# Interface mutations in a minibinder against aspartate racemase

The target was aspartate racemase from *Thermococcus* sp.

Target sequence: MPERVIGILGGMGPLATADLFRRIVEKTPAKRDQDHPRIIIYNNPKIPDRTAFILGNGPDPRPELITSARKLEECGADFIIMPCNTAHFFAGTIQSSVIYPLVSMIEETAKRIEEMGLRKVGLLATDGTIKGMVYHRALLKRGIHIAVPNKKDQGLVMKAIYEGVKAGNLELGRELLLKVAKKLERRSEGIIAGCTEVSVVLKPGDLTVPLIDPMDVIAERAVKLALGVEDF

Starting binder sequence: DDEFLASLNPPEQQAYILSLEDRIVARIRRQGGSPVPVREYVAVARRLLRRGRVEFKTVVDILRTLLDYYG

Folding the sequences together gives this model.
């Protein structure tokens, strides 16, 4: 199969976007620079907050998402990935605006959970991802149960993401997320790092159940698609 | 509660799912939120259930979790 150019629709957040780029580079089986795929990154931190919009409290991110996807396509991207779980709430709209595939981190993660044989997973994510039910349909189709933190603990997750990682306080983000994750894992066979900022601060060794990291899942898939090892 | 769920025939299962949806939607609306994502999810879940592609208990467990989340 022909090689393909990776398009990264980024900026949601910028740190998670840089992290995805690093993961793709590290997962590429390369002995020289020229073995790596071409990557186009549109790092657009001006895209309105997805959770704020979904909750009814912010401007619509769809125009910026559409424009960003079209820029990647115009620059020569052969497929698009988004290092933002919440942005997949808009995946249908984004895909309708472009010719080349939007490869869903959500669908790829649900496939991985199914392949692992897990039947119940916990979700650490923004209120937008939970209320927008971003993972729920993909997991439902595969018969997989989903657990979310209670209201108090979900408040800690939101604080960890917005006052922690997004604000550059990785220590606060890690502390609060680990606290909630340790409680959630007791009701789960695995934990989804369901916000890319969670992927930045939690590691597999932090938990007694598997940490399912959508950033690793999509990075691995993107490498294989780009090198022509897999099809869509 | 497992005995109760197991006692329901297919029409009763659909009605029970809709009753859970109504309770979730009522809580969402009291909080000023949009019920659209939950309504779309339930529509898909009910269709998959009728086709035998998901289990009734799985759908119920998810909806009960959402009900608690919006409590």
């Amino acid at each position: 199969m022909p090689e393909r150019v990776i398009g990264i629709l980024g900026g949601m957040g910028p740190l998670a976007t840089a992290d995805l780029f690093r993961r793709i580079v590290e997962k590429t089986p390369a002995k020289r620079d020229q073995d790596h795929p071409r990557i186009i990154i549109y790092n657009n931190p001006k895209i309105p907050d997805r959770t704020a919009f979904i909750l009814g409290n912010g401007p619509d991110p769809r125009p910026e998402l559409i424009t960003s996807a079209r820029k990647l396509e115009e620059c020569g991207a052969d497929f698009i990935i988004m290092p933002c779980n919440t942005a997949h709430f808009f995946a249908g709209t984004i895909q309708s605006s472009v010719i080349y595939p939007l490869v869903s981190m959500i669908e790829e993660t649900a496939k991985r959970i199914e392949e692992m044989g897990l039947r119940k997973v916990g979700l650490l994510a923004t209120d937008g991802t939970i209320k927008g039910m971003v993972y729920h349909r993909a997991l439902l189709k595969r018969g997989i149960h989903i657990a979310v933190p209670n209201k108090k603990d979900q408040g800690l997750v939101m604080k960890a993401i917005y006052e922690g990682v997004k604000a550059g306080n990785l220590e606060l983000g890690r502390e609060l997320l680990l606290k909630v994750a340790k409680k959630l894992e007791r009701r789960s066979e695995g934990i989804i790092a369901g916000c890319t900022e969670v992927s930045v601060v939690l590691k597999p060794g932090d938990l007694t159940v598997p940490l399912i990291d959508p950033m690793d899942v999509i990075a691995e898939r993107a490498v294989k698609l780009a090198l022509g090892v897999e099809d869509f | 509660d497992d005995e109760f769920l197991a006692s329901l025939n297919p029409p009763e299962q659909q009605a029970y799912i809709l009753s859970l949806e109504d309770r979730i939607v009522a809580r969402i609306r009291r909080q000023g939120g949009s019920p659209v994502p939950v309504r779309e999810y339930v529509a898909v879940a009910r269709r998959l259930l009728r086709r035998g592609r998901v289990e009734f208990k799985t759908v119920v467990d998810i909806l009960r979790t959402l009900l608690d989340y919006y409590g």

All structures and binding outcomes described here were predicted computationally, and none was measured in an experiment.

## A26R and D61N

The variant carrying A26R and D61N was expected to bind about as well as the starting design, which remained the reference, meaning the best design so far and the basis for the next variant. Binder position 26, in helix 2, had no stable target contact with either side chain. In helix 4, D61 had only grazed target H145, whereas N61 lay against it and formed a hydrogen bond, without net benefit.

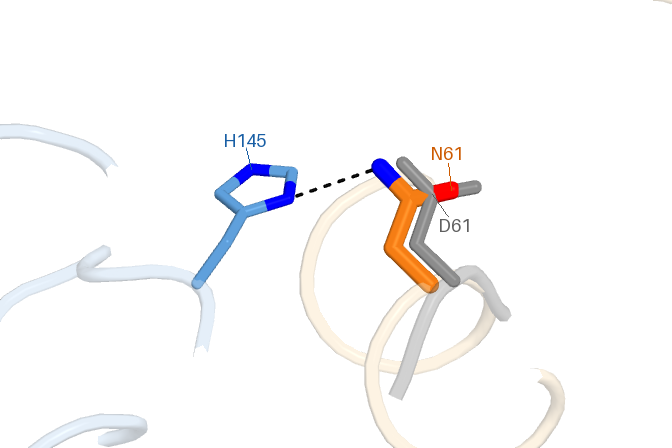
D61N beside target H145, with the old side chain in gray, the new one in orange and the target in blue. Each close-up shows one of several predicted models, with close polar atoms joined by dashes; a bond that most other predictions lack is treated as absent in the text.

## G33E and T65D

Together, G33E and T65D were expected to enhance affinity greatly, and this variant became the reference. Loop residue G33 had made no lasting contact, but E33 formed a salt bridge with target K131. In helix 4, D65 replaced the threonine's marginal contact with target V148 by a salt bridge to target R187. Binder V44 and A45 also came against target L140. Pairing carboxylates with basic target residues plausibly helped, although neither mutation was tested alone.

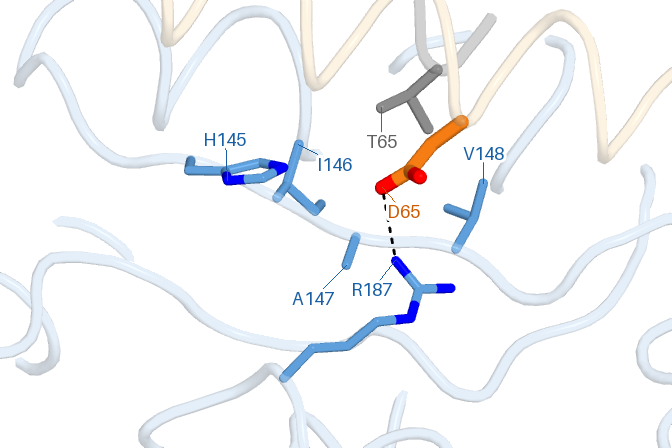
T65D with target H145, I146, A147, V148 and R187.

## V54H and Y69W

The V54H and Y69W variant was expected to be a far weaker binder and was set aside. In helix 4, Y69 had hydrogen-bonded to target D127 while resting against target I130, K131, V148 and Q154. W69 kept most of these neighbors but, lacking the hydroxyl, lost the hydrogen bond. Binder D65 also lost its salt bridge. A new hydrogen bond from loop residue H54 to the backbone of target L140 evidently did not compensate.

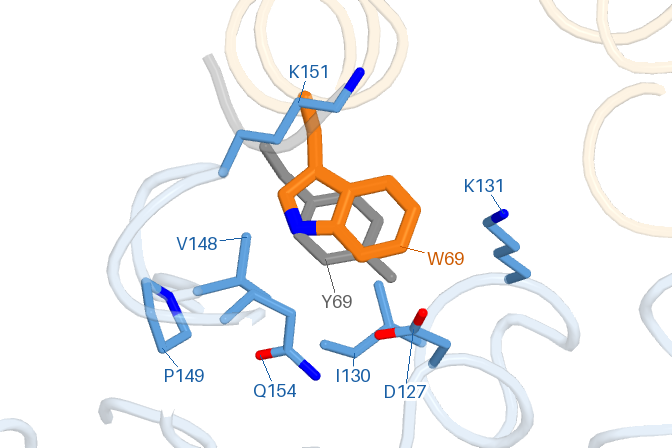
Y69W among target D127, I130, K131, V148 and Q154.

## E3A and P37L

A slight enhancement of affinity was expected from E3A with P37L, and both were carried into the new reference. Position 3, in helix 1, did not engage the target before or after. In helix 3, P37 had touched target F89 and G132, while L37 contacted only F89. Binder D65 added a hydrogen bond to target H145 and contact with target A147. Leucine may suit the aromatic surface of F89, but the source of this small gain was uncertain.

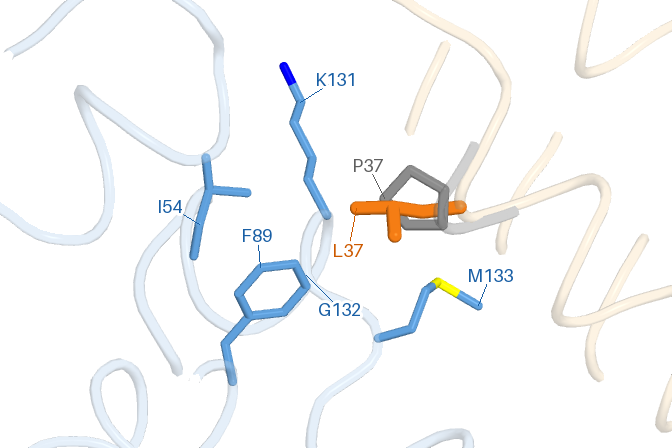
P37L near target I54, F89, K131, G132 and M133.

## L37E and A45V

L37E and A45V, both in helix 3, were expected to reduce affinity and were not kept. E37 stayed against target F89 and gained a salt bridge and a backbone hydrogen bond with target R137. V45 contacted target L140, as the alanine had, while binder D65 lost its hydrogen bond to target H145. The cost of desolvating a carboxylate, or of placing a β-branched valine in a helix, may have outweighed the added polar contacts.

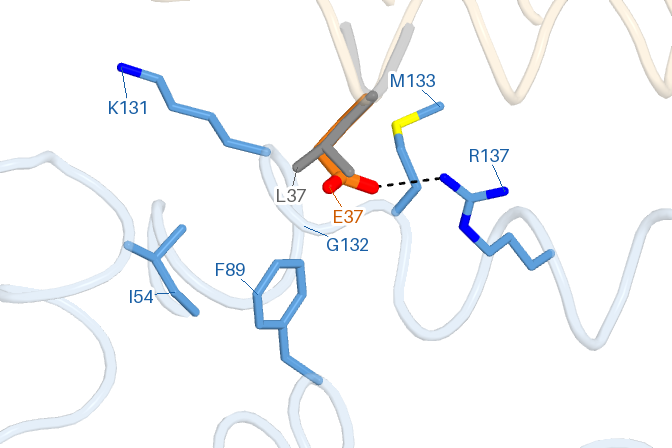
L37E with target F89, G132, M133 and R137.

## L37Y and Y69A

With L37Y and Y69A, the design was expected to be a much weaker binder, so the reference stood. Y37 reached target I54 and G132 as well as F89. A69, however, only skimmed target residues V148 to K151, giving up both the ring's packing and the hydrogen bond to target D127. Removing so much of a well-engaged side chain was the likelier cause of the decline.

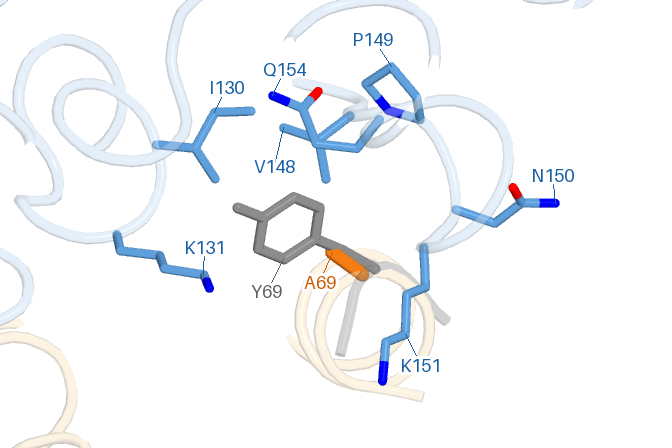
Y69A with target I130, K131, V148 to K151 and Q154.

## E40W and Y69T

Combining E40W with Y69T was expected to reduce affinity sharply, and neither was retained. In helix 3, W40 lay against target R137 but could not reproduce the glutamate's salt bridge to it. T69 hydrogen-bonded to the backbone of target P149 in place of the tyrosine's contacts with target D127, I130, K131, V148 and Q154. Each mutation removed a chemically well-matched interaction, so both could have contributed.

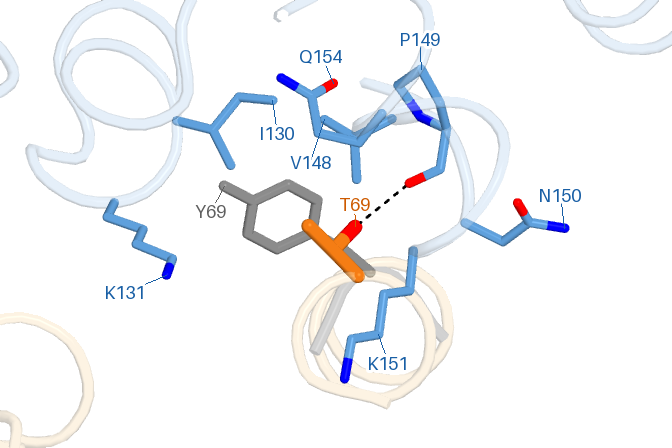
Y69T near target I130, K131, V148, P149 and Q154.

## Q31W and Y41I

Q31W and Y41I gave a variant expected to be a weaker binder than the reference, and it was dropped. In helix 2, W31 rested on target K151, which the glutamine had scarcely reached. In helix 3, I41 kept the tyrosine's target partners, M133, H136, R137 and L140. The contacts did not explain the decline, although a branched aliphatic side chain may cover this patch less well than a flat ring.

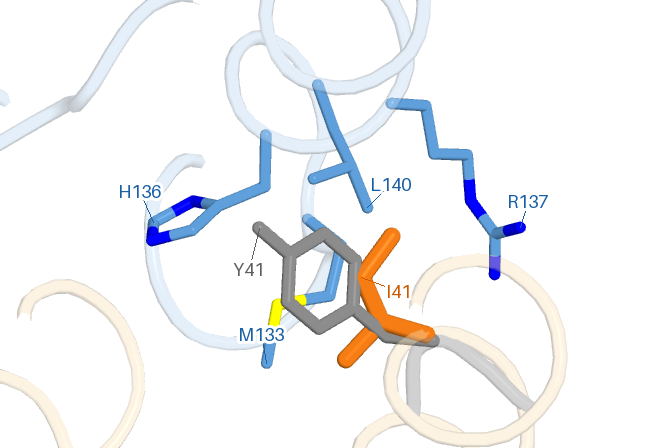
Y41I against target M133, H136, R137 and L140.

## L37N and D65S

Affinity was expected to be essentially unchanged by L37N and D65S, and the reference was kept. N37 exchanged the leucine's contact with target F89 for a hydrogen bond to the backbone of target K131. S65 gave up target H145, A147 and R187 and instead bonded to the backbone of target V148. The salt bridge to R187 was therefore dispensable here, perhaps because the new hydrogen bonds offset its loss.

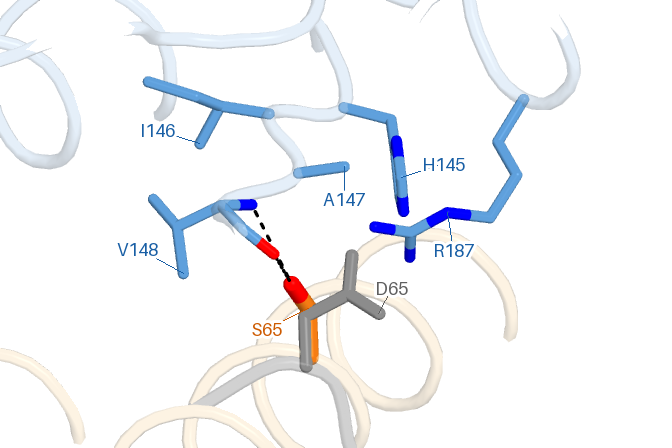
D65S beside target H145 to V148 and R187.

## L37N and Y41F

The variant with L37N and Y41F was expected to bind on a par with the reference and did not replace it. N37 again bonded to the backbone of target K131, this time while staying against target F89. F41 preserved the contacts with target M133, H136, R137 and L140. Set beside the isoleucine variant, this suggested that the ring at binder position 41 mattered more than its hydroxyl.

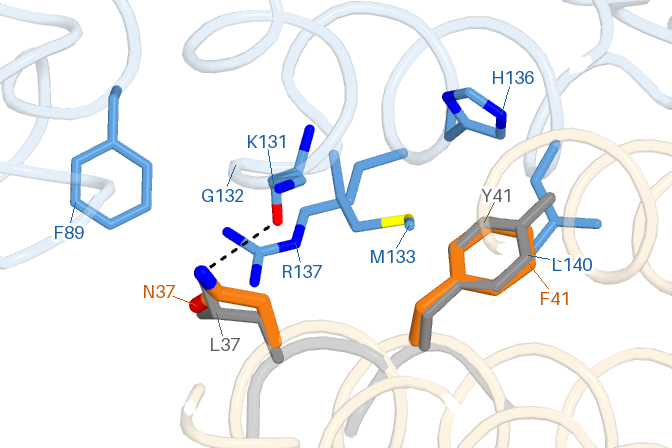
Y41F and L37N with target F89, K131, M133, H136, R137 and L140.

## V44Y and V54W

Reduced affinity was expected for V44Y with V54W, and the pair was discarded. Y44, in helix 3, met target L140 as the valine had, and loop residue W54 made fuller contact with target L140 and G143. Meanwhile, binder Y41 lost contact with target R137, binder A45 left L140, and binder D65 lost its hydrogen bond to target H145. The larger rings may have displaced neighbors that already fitted this surface.

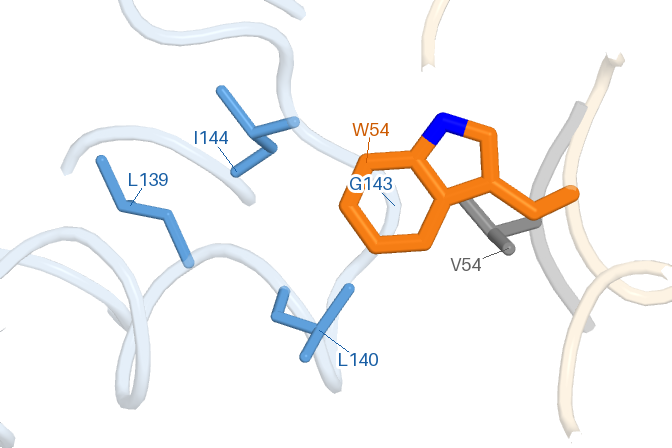
V54W near target L139, L140, G143 and I144.

## D22R and V44E

D22R and V44E were expected to have little effect on affinity and were not carried forward. Position 22, in helix 2, made no persistent target contact in either form. E44 still lay against target L140, presumably through its methylene groups. Binder D65 again lost its hydrogen bond to target H145, which suggested that this loss alone did not account for the declines in other variants.

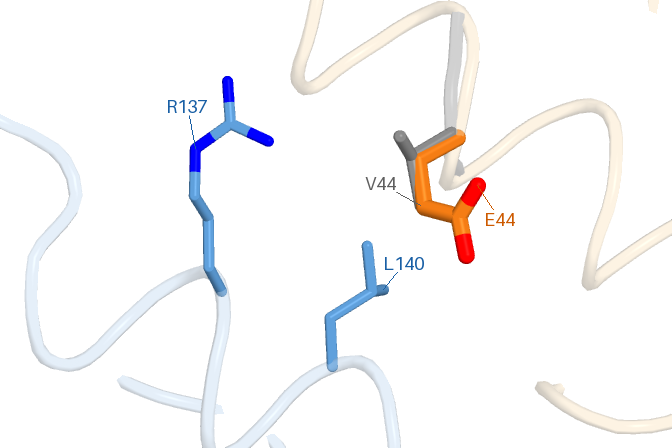
V44E with target R137 and L140.

## A45S and L66S

The A45S and L66S variant was expected to be a far weaker binder, leaving the reference in place. A45 had sat against target L140, and L66, in helix 4, against target M133 and H136. Both serines made only glancing contact, and the other contacts were unchanged. Loss of nonpolar packing was the probable cause, possibly compounded by serine's lower helix propensity, but the two mutations could not be separated.

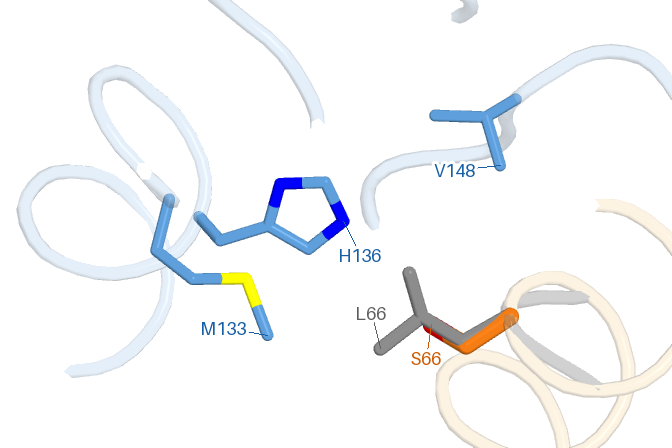
L66S near target M133, H136 and V148.

## D65Y and Y69I

A large reduction in affinity was expected from D65Y with Y69I, and both were rejected. In the reference, D65 had engaged target H145, A147 and R187, and Y69 had occupied the site around target D127. The variant could not be placed reliably on the target, so its contacts could not be interpreted. Changing both of these polar contact points may have left helix 4 poorly anchored.

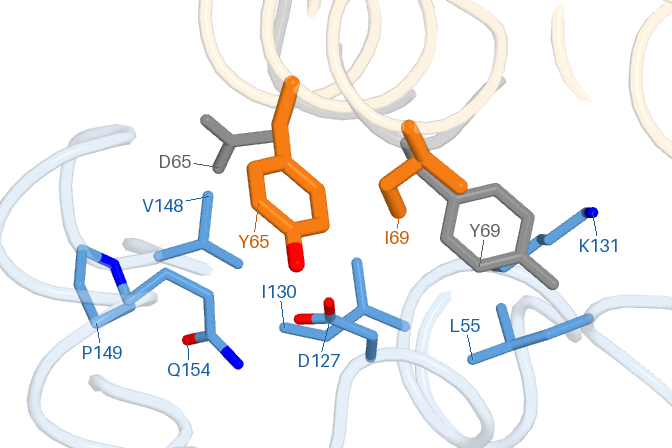
Y69I and D65Y, with the old binder overlaid on the new pose, near target L55, D127, I130, K131, V148 and Q154.

## I62L and Y69V

I62L paired with Y69V was expected to reduce affinity severely, and the reference was unchanged. I62, in helix 4, had rested on target H145, but the variant's modelled position was too uncertain to assign new contacts. Valine offers neither the ring nor the hydroxyl of tyrosine. The other replacements of binder Y69 pointed to that loss as the main cause, although a contribution from I62L was not excluded.

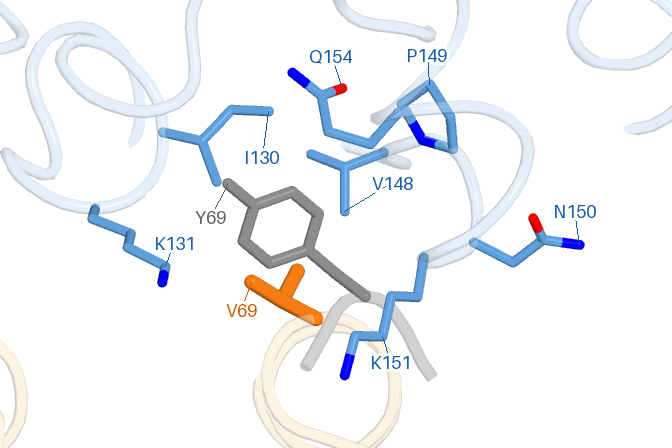
Y69V with target I130, K131, V148 to K151 and Q154.

## R29E and D61G

With R29E and D61G, the variant was expected to be a slightly stronger binder, and it became the reference. Position 29, in helix 2, had no regular target partner before or after. G61 retained only a trace of the aspartate's contact with target H145. No new interaction appeared, so the contacts left this small gain unexplained.

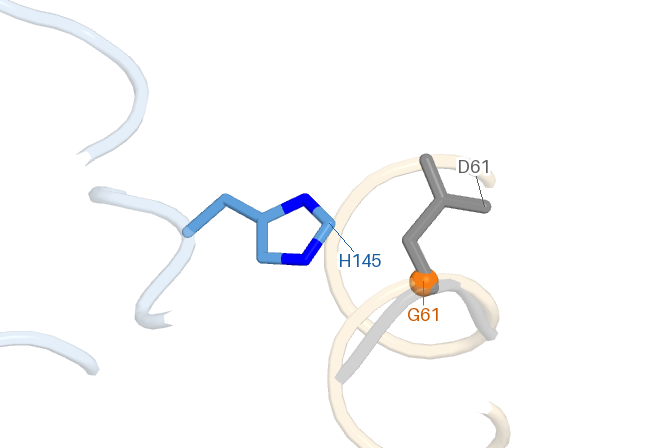
D61G beside target H145.

## T58F and Y70W

The helix 4 mutations T58F and Y70W were expected to reduce affinity and were not adopted. T58 had contacted target H145, whereas F58 lay against target R119 and G143. W70 stayed on target K131, like the tyrosine, and binder E55 gained a salt bridge to target R119. The bulkier side chains may have fitted less well despite the added contacts, but neither could be singled out.

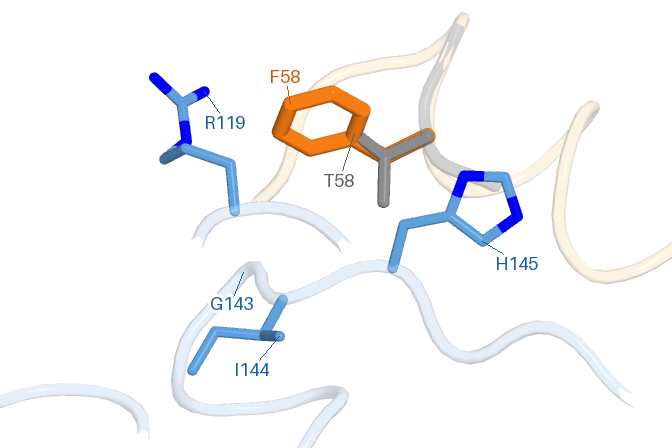
T58F with target R119, G143, I144 and H145.

## E33L and T58V

No appreciable change in affinity was expected from E33L and T58V, so the reference was retained. L33 traded the salt bridge with target K131 for packing against target L55 and K131, while binder Q31 gained a hydrogen bond to that lysine. These contacts may have substituted for the charge pair. V58, similar in shape to threonine, remained against target H145.

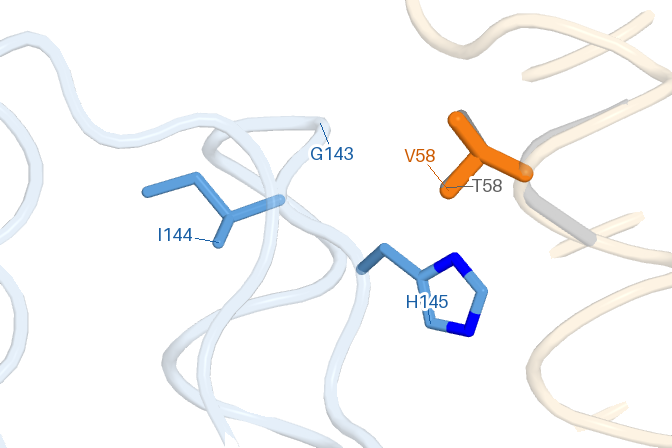
T58V near target G143, I144 and H145.

## G61T and G71D

The variant bearing G61T and G71D was expected to be a weaker binder and was not kept. T61 restored contact with target H145, and the C-terminal D71 formed a backbone hydrogen bond with target K151, which the glycine had only brushed. Binder D65 lost its hydrogen bond to H145, but that loss had been tolerated before, so the contacts offered no clear explanation.

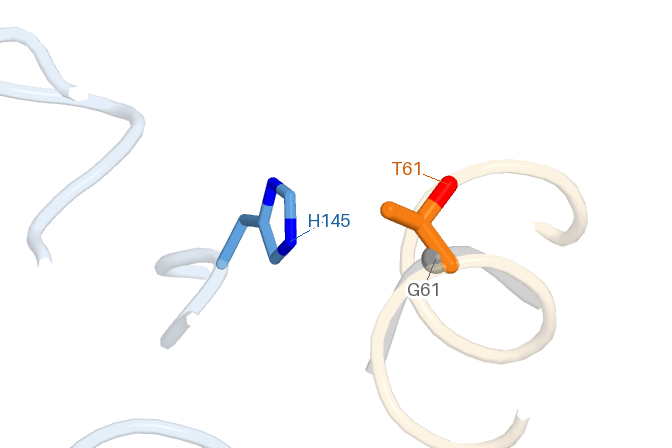
G61T beside target H145.

## The resulting design and what the predictions favored

The best design carried E3A, R29E, G33E, P37L, D61G and T65D. It was expected to be a far stronger binder than the starting design, and its interface was predicted with confidence. The largest step came from G33E and T65D together.

Final binder sequence: DDAFLASLNPPEQQAYILSLEDRIVARIERQGESPVLVREYVAVARRLLRRGRVEFKTVVGILRDLLDYYG

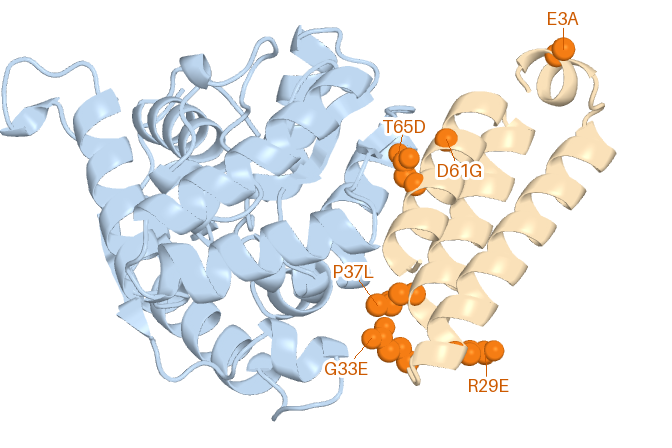
The final complex, with the target in pale blue, the binder in pale orange and side chains that differ from the start as orange spheres.

The predictions favored an interface carried by binder helices 3 and 4. The clearest preference was for tyrosine at position 69, with its hydroxyl bonded to target D127 and its ring against target I130, K131, V148 and Q154. Every variant that replaced it, whether with tryptophan, alanine, threonine, isoleucine or valine, was expected to be a far weaker binder, although each also carried a second mutation.

Over target M133, H136 and L140, the predictions favored nonpolar coverage, with tyrosine or phenylalanine at binder position 41, alanine at 45 and leucine at 66. They also favored acidic residues at binder positions 33, 40 and 65, facing target K131, R137 and R187, respectively. Leucine at 33 and serine at 65 were nevertheless tolerated in variants that formed substitute contacts. Binder position 37 accepted leucine or asparagine, 44 accepted valine or glutamate, and 58 accepted threonine or valine.

As far as paired mutations could show, the changes to avoid were replacing binder Y69, placing serines at 45 and 66, removing the ring at 41, and introducing large aromatics at 44, 54 or 58. Added contacts often brought no predicted gain in affinity, particularly when existing packing or polar interactions were lost alongside them.